Biochemist: The target is acetylxylan esterase from Bacteroidota.

Target sequence: MSQLRIKFLLFFLPGLCLFFNAPAQEFIPLWPEGKMPNSKGLTLEHKEERQRITQVKTPGMYAFWTSNEDNKGSAVLICPPGGYQKLTYHLAGFQWAKWFNTMGVNAFVLVYRLPNSPDLIEREKGPIQDAQRALKIIRNMASVRNIDPGKVGIVGASAGGHLASTLGTHFEDFSLIGDSIDRYSVRPDFMVLISAVINMGDFAHEGSVQAFLGADAGKEKRDYYSNEKQVTEQTPPTFLVHARNDNTVLVQNSIQFYNAMLEKGVDGSLHIFPYGRHSISLKNESAMLNYWTSLCENWLYEMGLLKQK

Starting binder: SLEDFDDDGEDVEQTASQLYLQAKDLVPGLSPNDPIFVEVLTELLRPYLDDKQVEAVVEYYKK

Backbone model:
Amino acid sequence: MSQLRIKFLLFFLPGLCLFFNAPAQEFIPLWPEGKMPNSKGLTLEHKEERQRITQVKTPGMYAFWTSNEDNKGSAVLICPPGGYQKLTYHLAGFQWAKWFNTMGVNAFVLVYRLPNSPDLIEREKGPIQDAQRALKIIRNMASVRNIDPGKVGIVGASAGGHLASTLGTHFEDFSLIGDSIDRYSVRPDFMVLISAVINMGDFAHEGSVQAFLGADAGKEKRDYYSNEKQVTEQTPPTFLVHARNDNTVLVQNSIQFYNAMLEKGVDGSLHIFPYGRHSISLKNESAMLNYWTSLCENWLYEMGLLKQK
Amino acid sequence: SLEDFDDDGEDVEQTASQLYLQAKDLVPGLSPNDPIFVEVLTELLRPYLDDKQVEAVVEYYKK
Repeated sequence: MSQLRIKFLLFFLPGLCLFFNAPAQEFIPLWPEGKMPNSKGLTLEHKEERQRITQVKTPGMYAFWTSNEDNKGSAVLICPPGGYQKLTYHLAGFQWAKWFNTMGVNAFVLVYRLPNSPDLIEREKGPIQDAQRALKIIRNMASVRNIDPGKVGIVGASAGGHLASTLGTHFEDFSLIGDSIDRYSVRPDFMVLISAVINMGDFAHEGSVQAFLGADAGKEKRDYYSNEKQVTEQTPPTFLVHARNDNTVLVQNSIQFYNAMLEKGVDGSLHIFPYGRHSISLKNESAMLNYWTSLCENWLYEMGLLKQK
Repeated sequence: SLEDFDDDGEDVEQTASQLYLQAKDLVPGLSPNDPIFVEVLTELLRPYLDDKQVEAVVEYYKK
């Protein structure tokens, strides 16, 4: 088959035609003009390479609302992976949002400022502030969208899992600007953590540590952002999945977090699969690993997150 | 190994796995060594990976 025939075939297949026929996805900016915190006031270009955002101009979120018919009254904020150096927002953002929509869950794909942004005053606070603001905005929209503001969770894979679990273990609101959005909680009501970066010490993904904290981060900052060390009884119910053979983000990250959950009486579930490497997704090479999505769906159901009011 | 490309926030391993599975669905029954499979996988990967990464992914799955 010639190169032209292969490109023509790929153009007409489901999922490969999206860029030619899809309308622009709804994008909700996080901050009012001139009110973005932790900014030096630089004008940045949006930069994207190979469908990964490498420089964020306007932090925001892509909204994936359910139909009114399908709406189960819950929502998730999805934090894309990319080692805190990129946002893999298509393959590990939009596809995941669509999966949540199949369960009747409203989904939002976060475009968060990367810690290496030249515009950030405090590098690690940028992603946190953007995730916190996003949760508050979702709760502000909840009443008009038939979403229960007490059923707003956070989801993250890899470094996005570190951001997600930071919001589940650190409840200081770094996103305050004095507007009406600030009345809402920054605490997620539940978490789904996939191959998550969590520990920033002995089991760290060093690329994420260096991106998030900088090259010379000391023990104090590493411990503060080793989220397993910050679990409290206020940490929300959490579902974790990880591959035993993940050599990029060691499985101890999820094990240590779950152990801390047990010590603090935090509800949740841990699922370790023998295969999957650092590539757990909605469809997997391992047949056994493909069951993780049904485990997650049933966990959400049992938590009352997939029930109409 | 594909894990060597995950440094610095490259998600080659996850991207490779997702697009390999898509290639299997598009040309079912073809071996990863088949020239048609290789071309399909290459075209799926190209929007997401550079030429070195594409070559490494293709070689990884031929085994």

Structural biologist: All structures here are modelled, so every effect on binding is a prediction, not a measurement.

Biochemist: What happens with binder Glu13 to Pro, Leu44 to Phe and Tyr60 to Leu? Glu13 forms a salt bridge with target Arg277, Tyr60 hydrogen-bonds to that arginine, and Leu44 rests on target Leu10 and Leu16.

Structural biologist: Predicted binding is far weaker, and the mutant cannot be placed reliably. Proline may disrupt the first helix, though any of the three could be responsible.

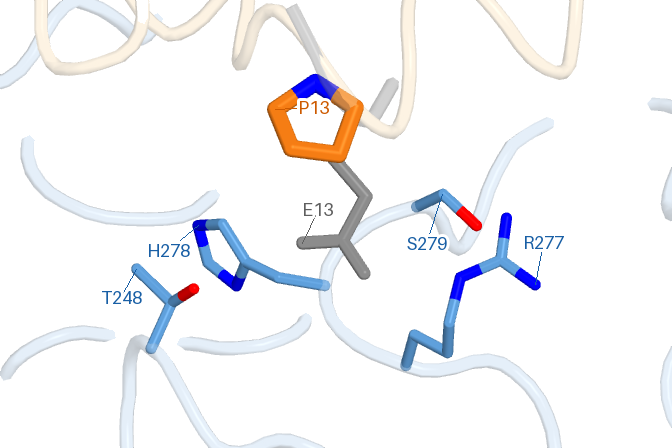
Glu13 to Pro, overlaid on the earlier pose near target Arg277 and His278, with the old side chain gray, the new orange and target residues blue. Each close-up shows one of several predicted models, with close polar atoms joined by dashes; the discussion ignores those that don't recur across predictions.

Biochemist: And Glu3 to Asn, Asp11 to Gln and Leu49 to Asp? These loop residues hydrogen-bond to target Asn247, Thr88 and Arg50 respectively, Leu49 through its backbone. Asp11 also pairs with target Arg52.

Structural biologist: Computed binding goes down sharply, with no trustworthy pose. Removing the charge facing Arg52 is one possible cause.

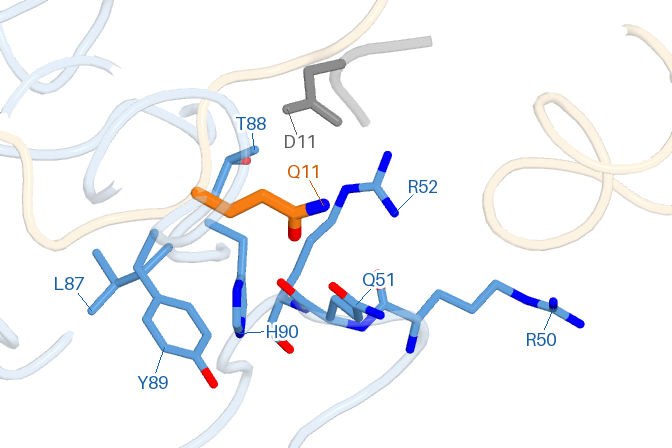
Asp11 to Gln, overlaid on the earlier pose near target Arg52 and Thr88.

Biochemist: What about Ile36 to Leu, in the second helix? Ile36 only grazes target Met1.

Structural biologist: The mutant ranks about the same and is not kept. Leucine makes no lasting contact, suggesting that this position contributes little.

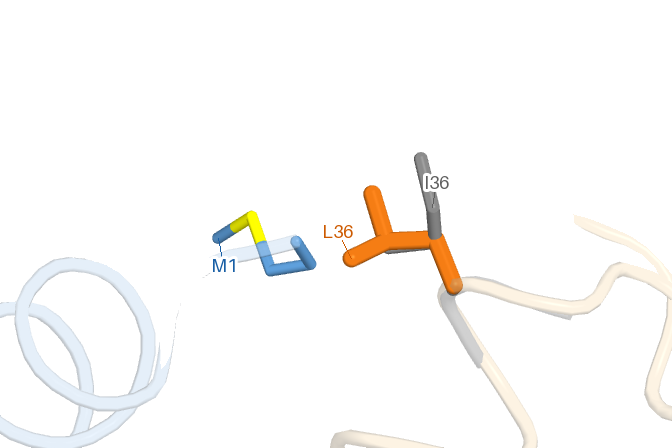
Ile36 to Leu beside target Met1.

Biochemist: Asp6 to Gln with Tyr20 to Leu? Loop residue Asp6 hydrogen-bonds to target Thr248, and Tyr20, in the first helix, lies against target Glu285.

Structural biologist: This is a much poorer predicted binder. Gln6 finds no steady partner, Leu20 hardly reaches Glu285, and binder Ser17 loses its hydrogen bond there. Either mutation could be the cause.

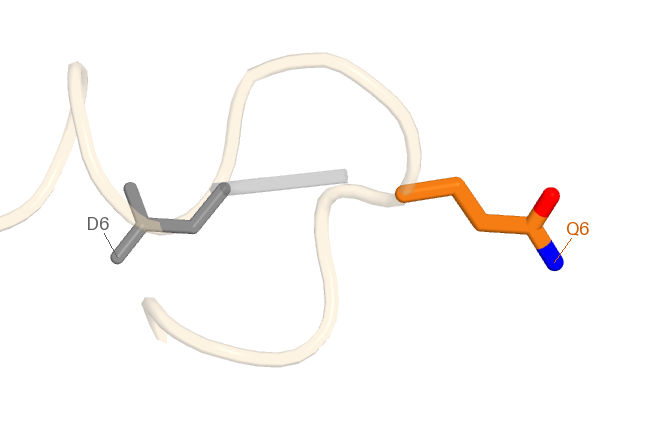
Asp6 to Gln, with the old binder overlaid on the new pose and no target residue near enough to draw.

Biochemist: Suppose Glu13 to Lys reverses the charge that sits against target Arg277 and His278.

Structural biologist: Predicted binding is essentially unchanged, so Glu13 stays. Lysine just brushes target Ser279, but the binder shifts, and its Asp8 and Asp11 pair with target Lys86, perhaps compensating.

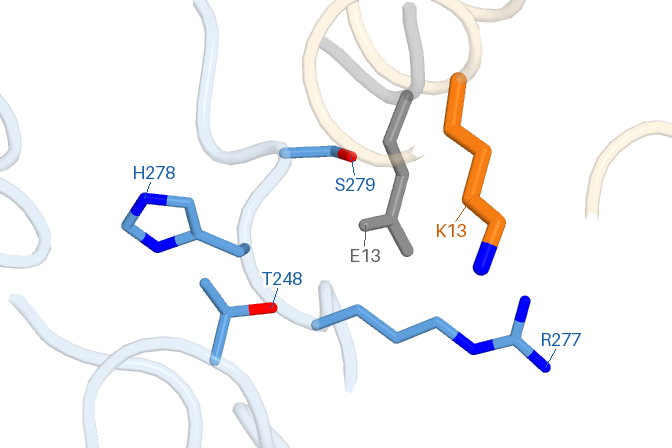
Glu13 to Lys near target Arg277, His278 and Ser279.

Biochemist: How about Asp11 to Tyr and Pro47 to Tyr? Asp11 holds target Arg52 and Thr88, while Pro47 skims target Arg50 and Gln51.

Structural biologist: That ranks lower. Tyr11 lies against Arg52 and Thr88, and Tyr47 against Gln51, but the pose moves and binder Tyr48 loses its hydrogen bonds to Gln51 and Arg52. The added packing may not repay those bonds and Asp11's salt bridge.

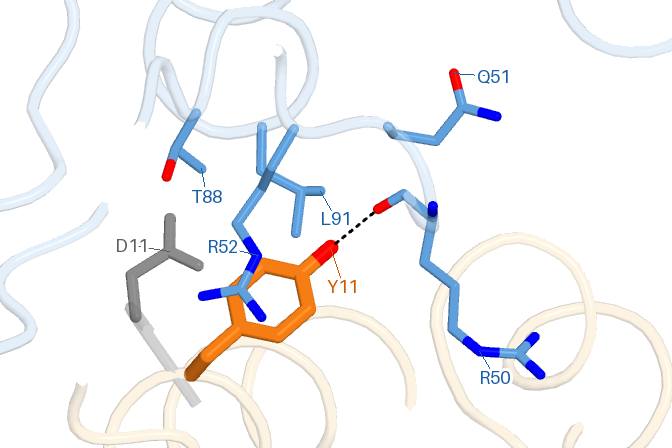
Asp11 to Tyr near target Arg50, Arg52, Thr88 and Leu91.

Biochemist: Take Gln18 to Val, Leu21 to Lys and Glu39 to Asp. Gln18 hydrogen-bonds to target Ser281, Leu21 covers target Lys283 through Glu285, and Glu39 touches target Ile6.

Structural biologist: Computed binding goes down steeply, leaving the pose uncertain. Valine cannot form glutamine's side-chain hydrogen bond, and lysine might repel Lys283, but the effects cannot be separated.

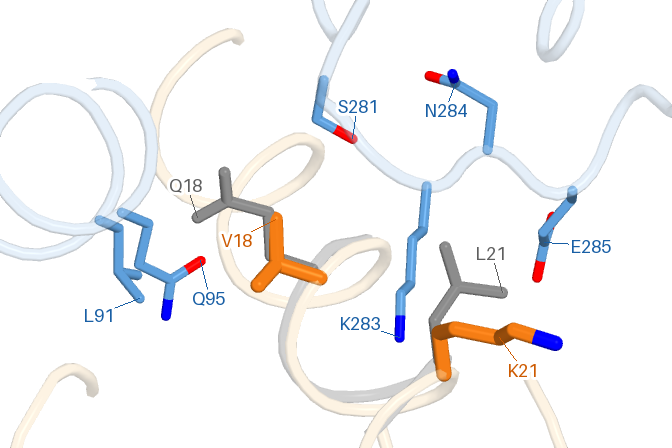
Gln18 to Val and Leu21 to Lys near target Ser281, Lys283 and Glu285.

Biochemist: And Tyr61 to Ile, in the third helix? The tyrosine rests on target Glu285 and hydrogen-bonds to it.

Structural biologist: Predicted binding is weaker. Isoleucine loses touch with the target, the binder shifts, and its Ser17 and Tyr20 also leave Glu285. Tyrosine's reach and hydroxyl probably help secure this cluster.

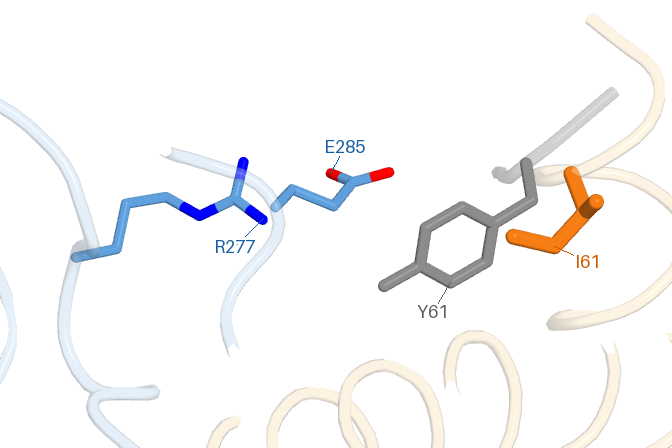
Tyr61 to Ile near target Arg277 and Glu285.

Biochemist: What does Asp25 to Trp do? Asp25, in the first helix, makes a salt bridge with target Lys283.

Structural biologist: It makes a far poorer predicted binder. Tryptophan meets target Pro14 instead, while binder Ser17 and Tyr20 lose Glu285. Its bulk or the missing charge may unsettle the helix's fit.

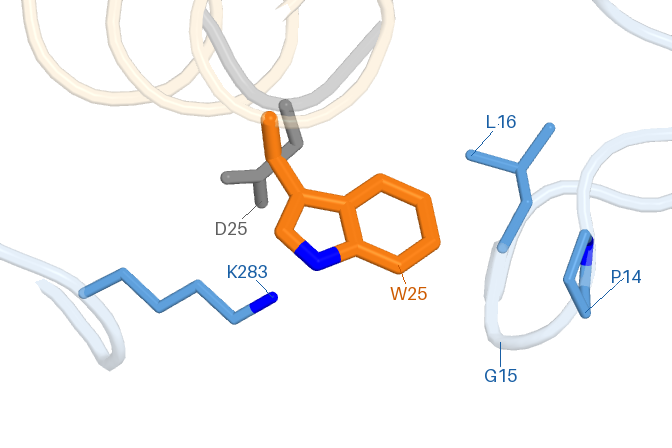
Asp25 to Trp near target Pro14 and Lys283.

Biochemist: Leu49 to Phe? This loop residue's backbone hydrogen-bonds to target Arg50.

Structural biologist: Computed binding goes up, making this the best design so far. The backbone bond persists. Binder Gly9 and Gln18 gain hydrogen bonds to the backbone of target Gly83 and Lys283 respectively, while Gln18 loses its bond to target Ser281 and binder Tyr48 its bond to target Gln51. The ring adds no clear contact, so its benefit may be indirect.

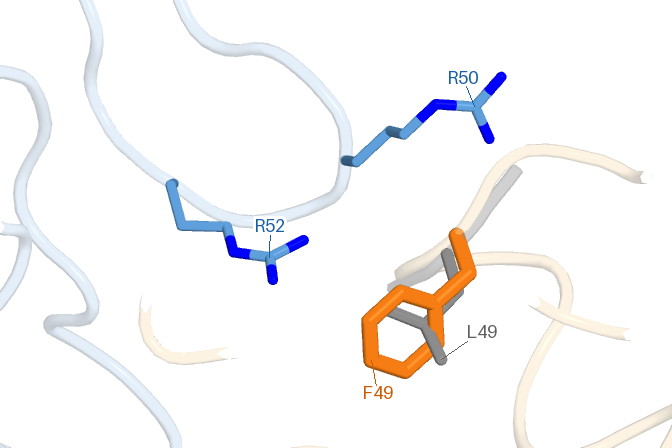
Leu49 to Phe near target Arg50 and Arg52.

Biochemist: On that design, what about Gln14 to Leu? Gln14, in the first helix, touches target Ser279 and hydrogen-bonds to the backbone of target Ile280.

Structural biologist: The ranking holds about level, and the mutation is set aside. Leucine nestles against target Ala92 and Ser279, perhaps offsetting the lost bond.

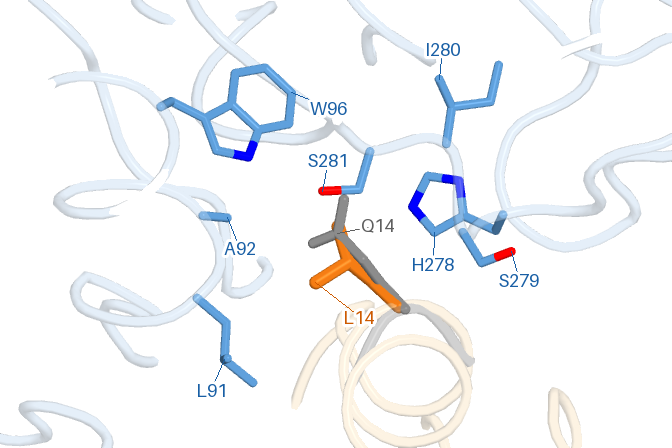
Gln14 to Leu near target Ala92, Ser279 and Ile280.

Biochemist: Glu43 to Lys with Tyr60 to Ile? Glu43 leans on target Leu10, and Tyr60 lies against target Arg277, hydrogen-bonding to it.

Structural biologist: The mutant ranks far lower than the best design so far. Neither replacement holds a contact, and the binder shifts, losing Gly9's bond to the target. Both losses may contribute.

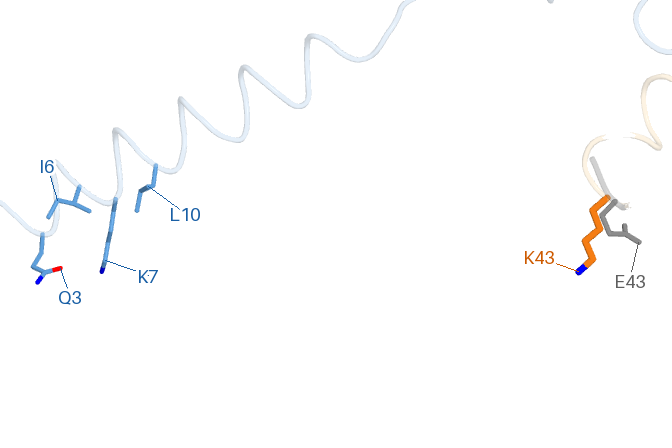
Glu43 to Lys near target Ile6, Lys7 and Leu10.

Biochemist: Consider Gln14 to Leu, Thr15 to Ile and Asp50 to Asn. Gln14 contacts target Ser279 and Ile280, Thr15 touches target Leu91, and Asp50 grazes target Arg50.

Structural biologist: Predicted binding is stronger, and all three are carried forward. Leu14 keeps the Ser279 contact, Ile15 spans target Thr88 and Leu91, and Asn50 remains peripheral. Leu14 alone was neutral, so the gain presumably involves the others. Isoleucine's larger nonpolar surface beside Leu91 is a plausible contributor.

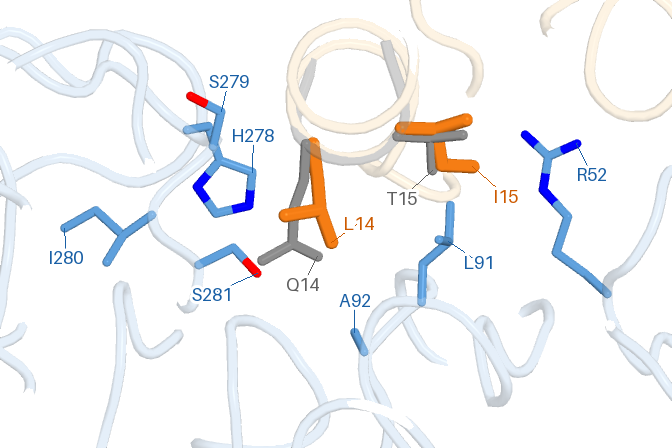
Gln14 to Leu and Thr15 to Ile near target Leu91, Ala92 and Ser279.

Biochemist: And Asp8 to Glu with Glu10 to Ala? Asp8 touches target Gly207. Glu10 now sits among target Ser158, His205 and His278, hydrogen-bonding to Ser158 and nearby backbone.

Structural biologist: This is a better predicted binder and becomes the best design so far. The longer Glu8 keeps Gly207 and adds a hydrogen bond to target Gln85, while Ala10 only brushes the pocket. The new bond may help, or alanine may avoid the cost of burying a charge.

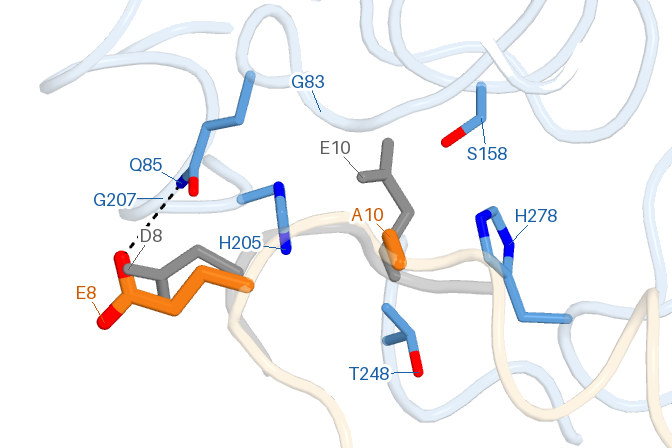
Glu10 to Ala and Asp8 to Glu near target Gln85, Ser158, His205 and Gly207.

Biochemist: What of Asp34 to Ser, Leu44 to Lys and Pro47 to Glu? Asp34 has no regular partner, Leu44 meets target Leu10, and Pro47 skims target Arg50 and Gln51.

Structural biologist: Computed binding hardly moves, and none is kept. Ser34 and Lys44 make no steady contact, and Glu47 stays marginal. Binder Gln18 gains contact with target Leu91, possibly balancing the losses.

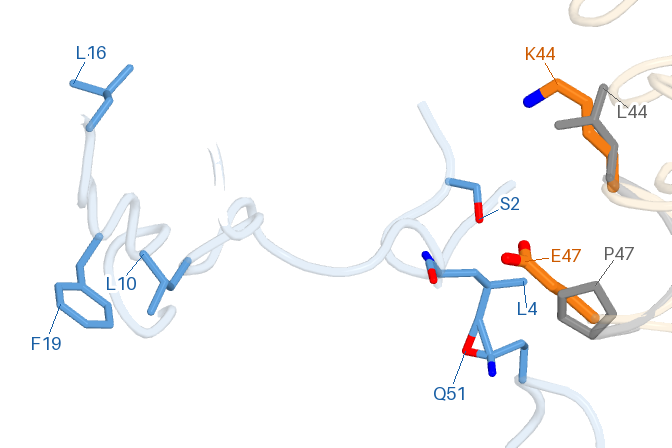
Pro47 to Glu and Leu44 to Lys near target Leu10, Leu16 and Gln51.

Biochemist: Asp7 to Glu, Arg46 to Ile and Tyr60 to Ile? Asp7 pairs with target Lys86, Arg46's backbone bonds to target Arg50, and Tyr60 holds target Arg277.

Structural biologist: Predicted binding is weaker. Glu7 and Ile60 lose their partners, and Ile46 scarcely reaches Arg50. Every mutant replacing Tyr60 has ranked lower, though it never changes alone.

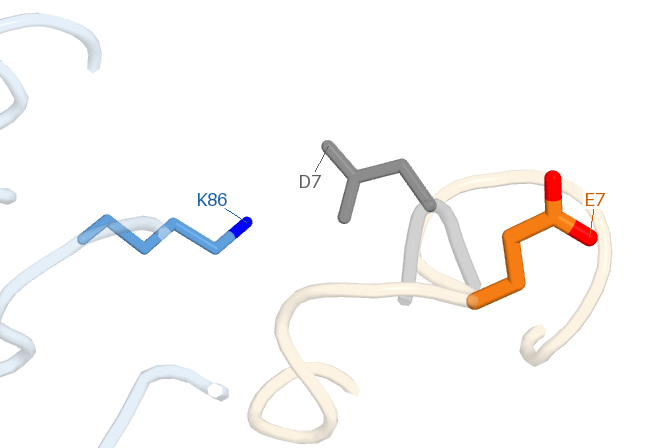
Asp7 to Glu beside target Lys86.

Biochemist: And Ala10 to Phe? The alanine lightly touches target Ser158, His205, Thr248 and His278.

Structural biologist: It ranks lower. The ring settles against target His205 and Gly207, but binder Glu8 loses its contact with Gly207 and binder Asp11 its packing against target Thr88. The bulk probably displaces its neighbors.

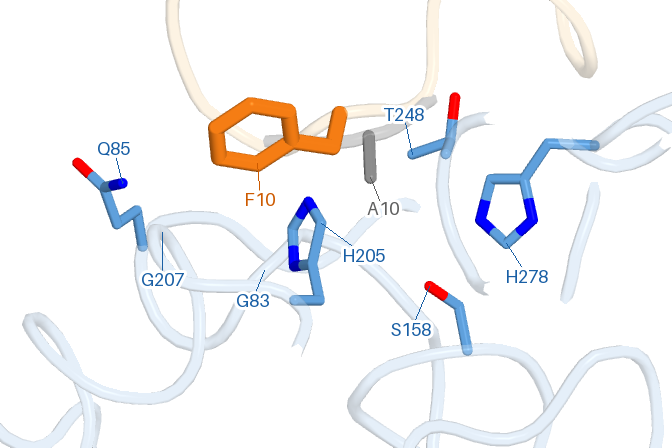
Ala10 to Phe near target Ser158, His205, Gly207 and His278.

Biochemist: Which design is best overall?

Structural biologist: The one combining Asp8 to Glu, Glu10 to Ala, Gln14 to Leu, Thr15 to Ile, Leu49 to Phe and Asp50 to Asn. Its predicted binding is far stronger than the starting binder's, with a confidently modelled interface.

Final binder: SLEDFDDEGADVELIASQLYLQAKDLVPGLSPNDPIFVEVLTELLRPYFNDKQVEAVVEYYKK

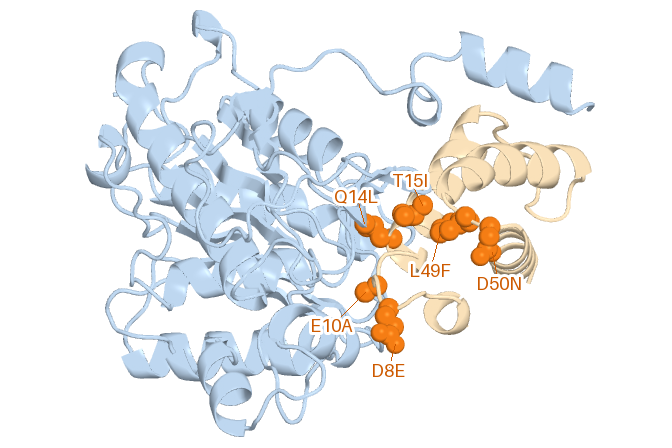
The final complex, with the target pale blue, the binder pale orange and side chains that differ from the start as orange spheres.

Biochemist: So what does this target want from a binder?

Structural biologist: The predictions favor an acidic binder loop, with Asp7, Glu8 and Asp11 facing target Lys86, Gln85 and Arg52, and a small residue at position 10. In the first helix, they favor nonpolar Ile15 against target Leu91, and accept leucine or glutamine at 14. Binder Ser17, Tyr20, Leu21 and Tyr61 gather around target Glu285, while Tyr60 holds target Arg277, so tyrosines look worth keeping there. Binder Tyr48 and Phe49 meet the target's Arg50 to Arg52 stretch, with phenylalanine preferred to leucine at 49.

The clearest things to avoid are large aromatics at binder positions 10 and 25 and isoleucine at 61. Replacing Asp11 or Tyr60 also looks unfavorable, although that evidence comes only from combined mutations.